What a minibinder needs at the surface of a Clostridium NUDIX hydrolase

The target is a NUDIX hydrolase from Clostridium. Its binding site includes a helix bearing D47, K48, H51 and K55, a loop from K59 to I65, and a patch around D14 and R87 to K89.

Target sequence: MSNIAYCEVIVKDDFNNVLIVQKKVAKNEPRLWSLVGKKKKMNETLDKCIHRVIKEELKTIGFDIREFSTYKINDEAEKIVVSAILREKVSCHQSIIEWEWISKKDLEKYDFIDNNKEILAKFWGN

Starting binder, with three helices: QPPPPNLSQAEWQRIFAENPEERRRIAEEYFEALDNGSDEEFYAAYARAYYSIYRLALESRAAQ

Predicted starting complex, target first:
């Protein structure tokens, strides 16, 4: 089995809208949209990584955390994607410069990093 | 352990907004265990946070 090196979270609301964010980037880099996510630490469990992502990026506690899928990053590493809900209004960490709650019909309006568009399409059953 | 109440996100957000000191206490205890606790301490702290939030919801409904 490949090593899980990155955790991404589909933060959803009661209507299956999903939170997408833009993080600060260098001036010469494109500002793309993404799910919240972070690199997993070496001796961190998957559960702790997921909770740490939500704490560090959204300053809150995640609930109803469920595995959604895994994807290869490269020959040696994978990322895990989970879904979660929040019970507070979103309060993003200052490294996040923009955020939006989007629905299925909005998917084509945004440019995403990596395979995040594919992940969202699968989540909504596209 | 009783099951959590089936509340909407809007209802949960209202409960947390109305109880800022309890929200602060619950979150701080949970975050401390997440950052500095063993795995076992973390799971216990998450369960306590979940139960405290559930109790807060019940108390808020009883007061209405």
């Amino acid at each position: 089995m490949s090593n899980i090196a990155y955790c991404e979270v589909i933060v959803k609301d009661d209507f299956n809208n999903v939170l997408i964010v833009q993080k600060k980037v260098a001036k010469n880099e494109p500002r793309l949209w993404s799910l919240v996510g972070k690199k997993k630490k070496m001796n961190e469990t998957l559960d702790k990584c997921i909770h740490r992502v939500i704490k560090e990026e959204l300053k809150t506690i995640g609930f109803d955390i469920r595995e959604f899928s895994t994807y290869k990053i490269n020959d040696e590493a994978e990322k895990i994607v989970v879904s979660a809900i929040l019970r507070e209004k979103v309060s993003c960490h200052q490294s996040i410069i923009e955020w939006e709650w989007i629905s299925k019909k909005d998917l084509e309006k945004y440019d995403f990093i990596d395979n995040n568009k594919e992940i969202l399409a699968k989540f909504w059953g596209n | 352990q009783p099951p959590p109440p089936n509340l909407s996100q809007a209802e949960w957000q209202r409960i947390f907004a109305e109880n800022p000191e309890e929200r602060r206490r619950i979150a701080e205890e949970y975050f401390e265990a997440l950052d500095n606790g063993s795995d076992e301490e973390f799971y216990a702290a998450y369960a306590r946070a979940y139960y405290s939030i559930y109790r807060l919801a019940l108390e808020s409904r009883a007061a209405q």

All structures and binding effects here are model predictions, not experimental findings. Each mutant carries replacements in the binder and is compared with the reference, the best design so far, which changes only when a mutant beats it.

1. Problem: What's the likely effect of Y46→F with I53→V? Solution: Likely a loss in binding. In helix 3, Y46 lies against target H51 and I61 and hydrogen-bonds to the G62 backbone. Phenylalanine lacks the hydroxyl and keeps only H51, while the shorter V53 hardly reaches target F63. Either loss could be responsible.

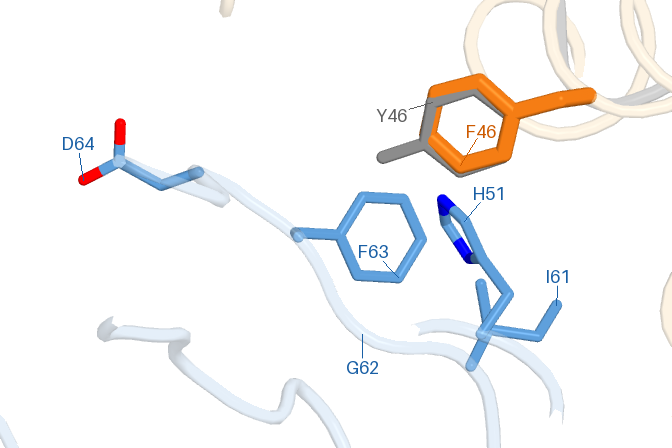
Y46→F near target H51, I61 and G62, with the old side chain gray, the new one orange and target residues blue. Only one of the repeated predictions is pictured each time, with dashes for its possible hydrogen bonds; the text follows the consensus of the predictions, so the two can differ.

2. Problem: Is Q13→E with R23→M an upgrade? Solution: No, a large predicted downgrade. In helix 2, R23 forms a salt bridge with target E88 and bonds to the K59 backbone; neutral methionine holds no steady contact. In helix 1, E13 only grazes target R87, giving up Q13's backbone bond there and its packing against E88 and K89. Binder Q9 loses contacts too, suggesting that this end loosens.

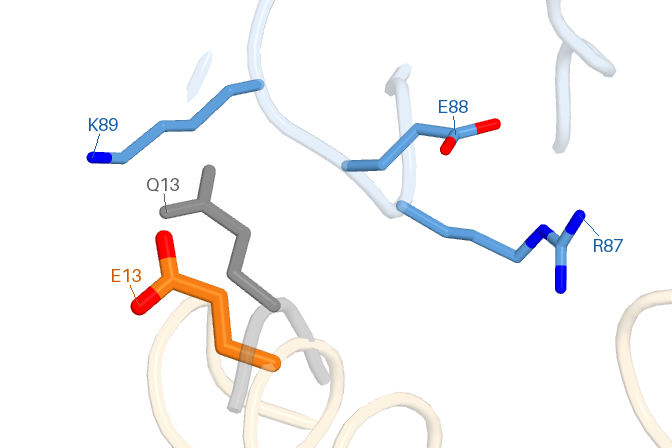
Q13→E beside target R87, E88 and K89.

3. Problem: True or false: F31→D with I53→E weakens binding. Solution: True, it is predicted to be far weaker. F31 in helix 2 rests against target K55, T60 and I61, and I53 against F63. The mutant has no reliable placement, plausibly because carboxylates are costly to bury in these largely nonpolar contacts.

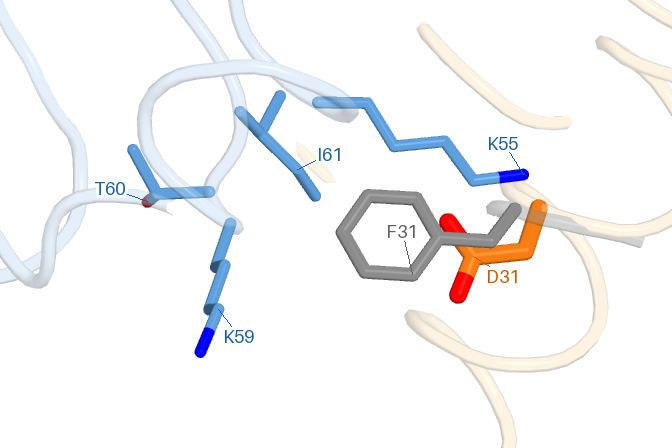
F31→D with target K55, K59, T60 and I61.

4. Problem: Would F16→P with F42→Y be a step backward? Solution: Yes, predicted binding worsens sharply. Proline may distort helix 1, and it scarcely meets target R87 and E88, where F16 sits. In helix 3, Y42 gains hydrogen bonds to target D47 and H51, but its neighbor Y43 lets go of D47. New hydrogen bonds do not guarantee a net gain.

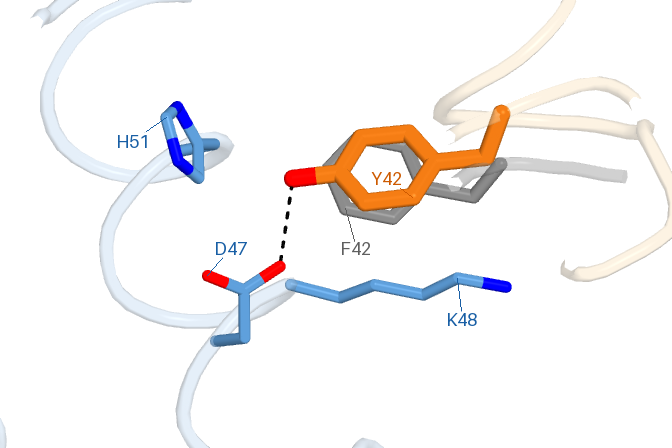
F42→Y among target D47, K48 and H51.

5. Problem: What's the likely effect of S38→Y with I53→W? Solution: Likely a loss in binding. Loop position 38 only brushes target K48 with either side chain. W53 extends beyond target F63 to I61, R87 and E88, so the broader contact leaves the loss unexplained.

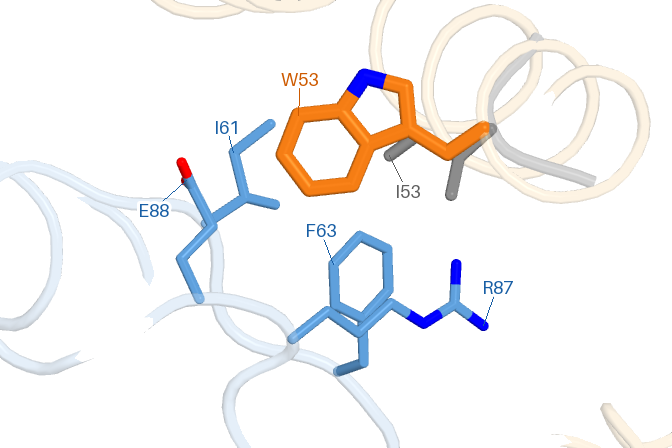
I53→W near target I61, F63, R87 and E88.

6. Problem: Is Q13→E with Y50→R an upgrade? Solution: Yes, a predicted upgrade, and this mutant becomes the reference. E13 keeps the backbone bond to target R87 and the packing against E88 and K89, while R50 in helix 3 meets F63 as tyrosine does. These unchanged contacts do not explain the gain, though glutamate may suit the nearby positive charges.

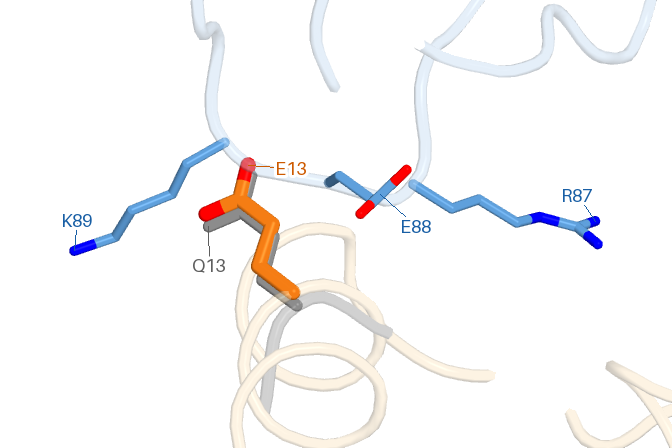
Q13→E beside target R87, E88 and K89.

7. Problem: True or false: A27→R with Y30→F weakens binding. Solution: False; predicted binding barely shifts. In helix 2, A27 hardly meets target I61, whereas arginine reaches E88 and the K59 backbone. F30 stays against target H51 and I61 without tyrosine's hydrogen bond to H51. Binder E13 and R23 lose their bonds to the target backbone, so gains and losses may cancel.

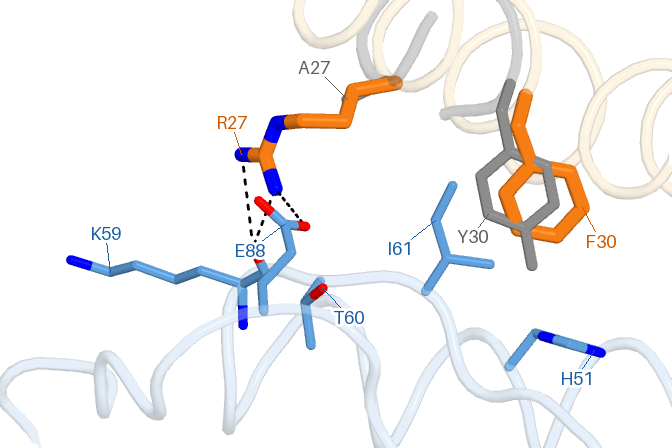
Y30→F and A27→R with target H51, K59, I61 and E88.

8. Problem: Would F31→L with F42→R be a step backward? Solution: Yes, a large one in the prediction. The binder adopts a different pose: L31 leaves the target's K55 and I61 region for I73 and A77, and R42 leaves K48 and H51 for Y6 and E8. The two rings probably help fix the original placement.

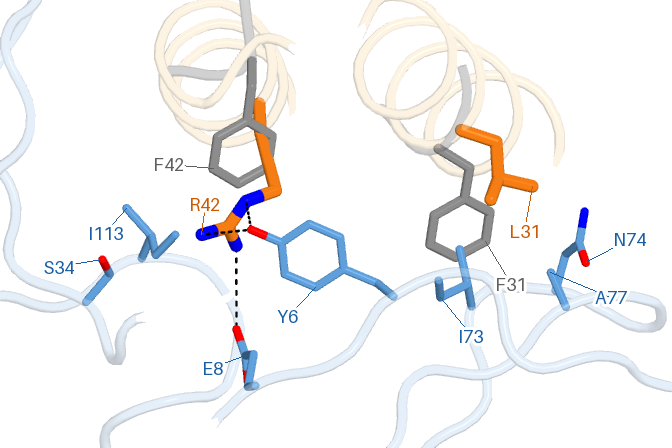
F31→L and F42→R near target Y6, E8, I73 and A77, with the designs superimposed.

9. Problem: What's the likely effect of F31→A with I53→K? Solution: Likely a large loss in binding. No dependable pose emerges. Alanine cannot cover target K55, T60 and I61 as the ring does, and lysine brings charge beside F63; either could contribute.

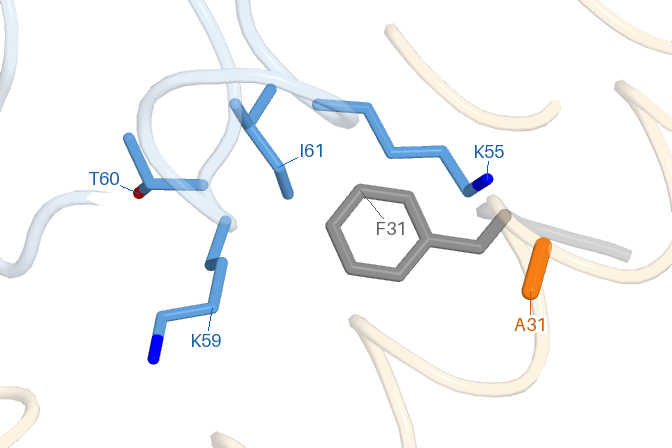
F31→A near target K55, T60 and I61, with the designs superimposed.

10. Problem: Is F31→I with D35→Y an upgrade? Solution: No, a steep predicted downgrade, with the pose left uncertain. Isoleucine is hydrophobic but lacks the flat ring, and tyrosine cannot replace the salt bridge from helix 2's D35 to target K55. Both replacements alter how the binder holds that lysine.

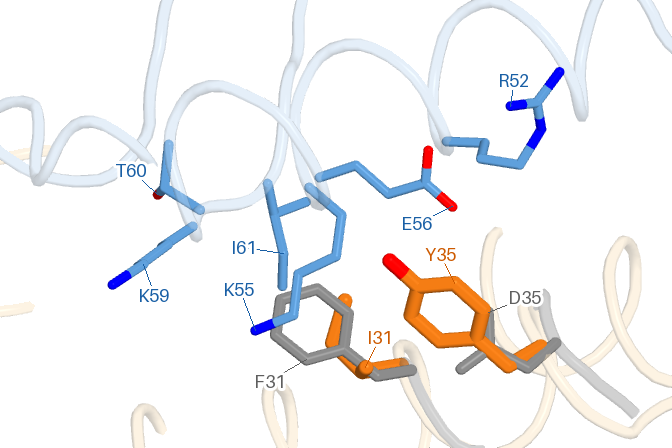
F31→I and D35→Y near target K55, T60 and I61.

11. Problem: True or false: E13→Y with L34→Y weakens binding. Solution: True, predicted binding is much weaker. Y13 stays against target R87 to K89 but loses the backbone bond. In helix 2, Y34 trades leucine's contact with target H51 for hydrogen bonds to E44 and R52. Binder F31 loses target I61, and binder G37 and Y43 lose hydrogen bonds, suggesting that the added bulk displaces neighbors.

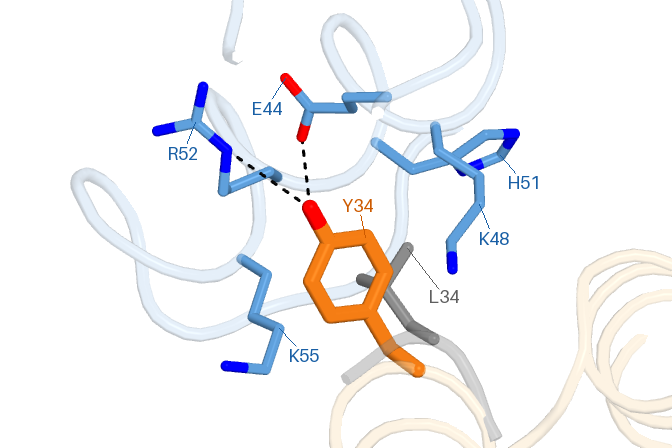
L34→Y among target E44, K48, H51, R52 and K55.

12. Problem: Would F16→A with Y30→F be a step backward? Solution: No, a predicted step forward, giving the new reference. A16 keeps target E88 but releases R87, and F30 keeps H51 and I61 without the hydrogen bond. Binder E13 loses its bond to the target R87 backbone, while R23 switches to that backbone from K59's, and F42 gains target D47. Alanine may make room for this adjustment, but neither replacement is tested alone.

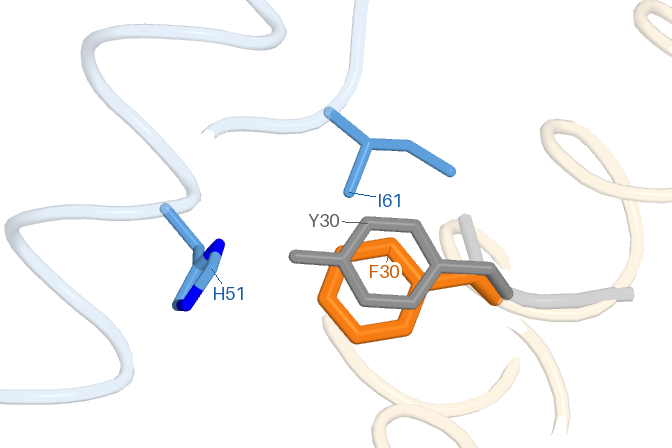
Y30→F beside target H51 and I61.

13. Problem: What's the likely effect of A27→R with S52→G? Solution: Likely a large loss in binding, with no trustworthy pose. A27 only skims target I61, and S52 has no lasting target contact. Since mutant 7 tolerates R27, glycine may be destabilizing helix 3, although the reference has also changed.

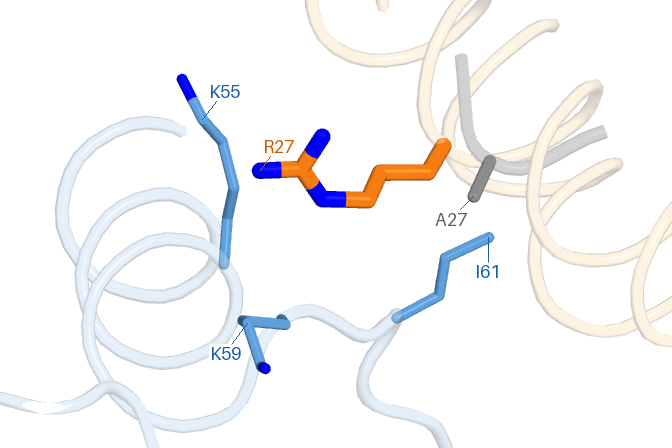
A27→R near target K55, K59 and I61, with the designs superimposed.

14. Problem: Is E22→A with A27→R an upgrade? Solution: No, a severe predicted downgrade, again without a settled pose. E22 in helix 2 makes no steady contact with the target, so the interface does not explain this. Removing an acid while adding arginine might upset the binder's own charge balance.

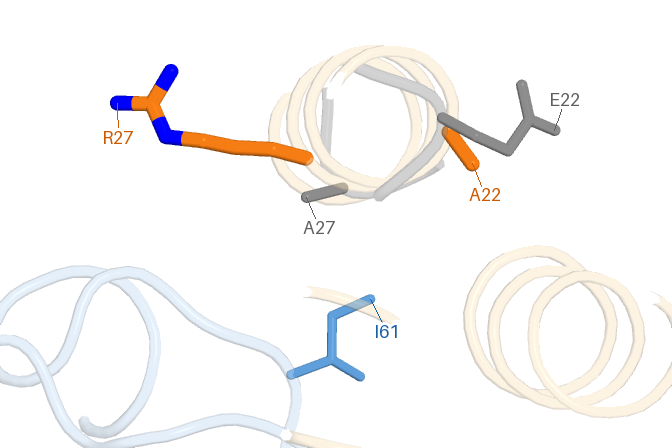
A27→R and E22→A, shown with target I61.

15. Problem: True or false: P4→E with Q9→F weakens binding. Solution: False; predicted binding holds about level. Loop position 4, previously unengaged, gains a salt bridge to target R87. In helix 1, F9 keeps target D13 and its own backbone bond to D14, but exchanges glutamine's side-chain hydrogen bond for packing against L86 and W101.

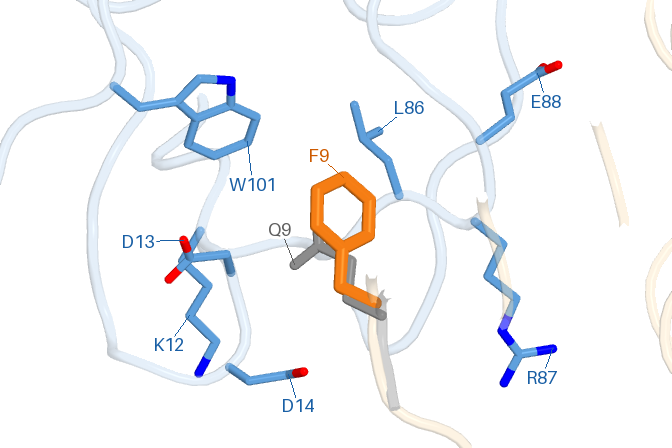
Q9→F among target D13, D14, L86 and W101.

16. Problem: Would Q9→F with S60→A be a step backward? Solution: No, the prediction is more like standing still. F9 makes the same exchange, and position 60 in helix 3 has no steady target contact either way. Polar and nonpolar contacts appear roughly interchangeable at position 9.

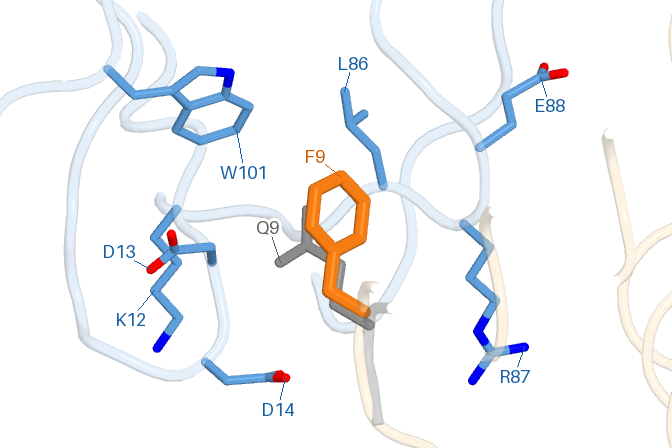
Q9→F near target D13, D14, L86 and W101.

17. Problem: What's the likely effect of R23→M with A27→R? Solution: Likely no real change. M23 still touches target E88 but loses the salt bridge and the bond to the R87 backbone. R27 takes over the bridge and lies against target I61. This compensation may be what mutant 2 lacks.

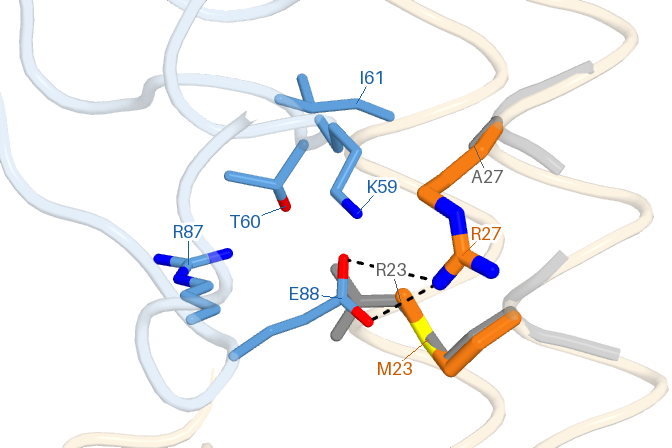
R23→M and A27→R with target I61, R87 and E88.

18. Problem: Is F42→A with I53→N an upgrade? Solution: No, a large predicted downgrade, with no convincing pose. Alanine removes the ring lying against target D47, K48 and H51, and asparagine puts a polar group by F63. Helix 3 probably loses too much nonpolar contact.

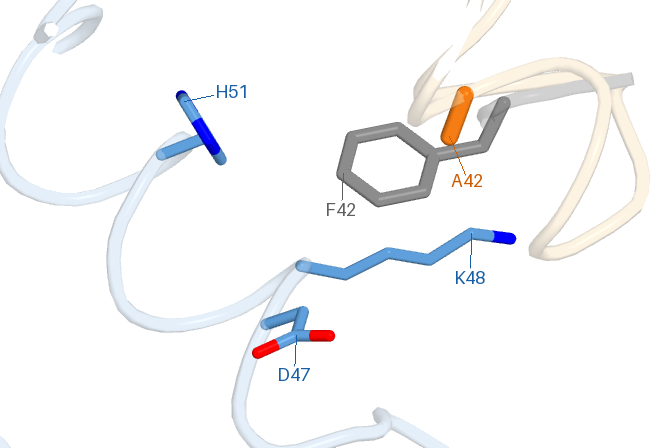
F42→A near target D47, K48 and H51, with the designs superimposed.

The best design is mutant 12, carrying Q13→E, F16→A, Y30→F and Y50→R. It is predicted to bind better than the start, with a confidently modelled interface.

Final sequence: QPPPPNLSQAEWERIAAENPEERRRIAEEFFEALDNGSDEEFYAAYARARYSIYRLALESRAAQ

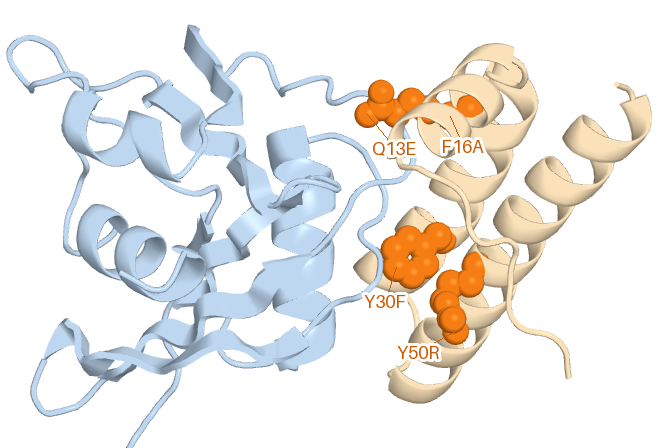
The final complex, with the target pale blue, the binder pale orange and side chains that differ from the start as orange spheres.

The predictions favor a hydrophobic core against target K48, H51, K55, I61 and F63, supplied by binder F30, F31, L34, F42 and I53. Around it, the best design keeps binder Y43 and Y46 bonding to target D47 and the G62 backbone, and binder D35 and D39 pairing with target K55 and K48. Target E88 appears to want an arginine, from binder position 23 or, in its place, 27. Binder position 9 accepts glutamine or phenylalanine, and the gains come with E13 and R50 together, then A16 and F30 together.

The predictions argue against replacing binder F31, F42 or I53, enlarging L34, putting proline or glycine into the helices, or adding R27 while retaining R23 and removing E22. Because every mutant has paired replacements, these preferences for individual positions remain inferences.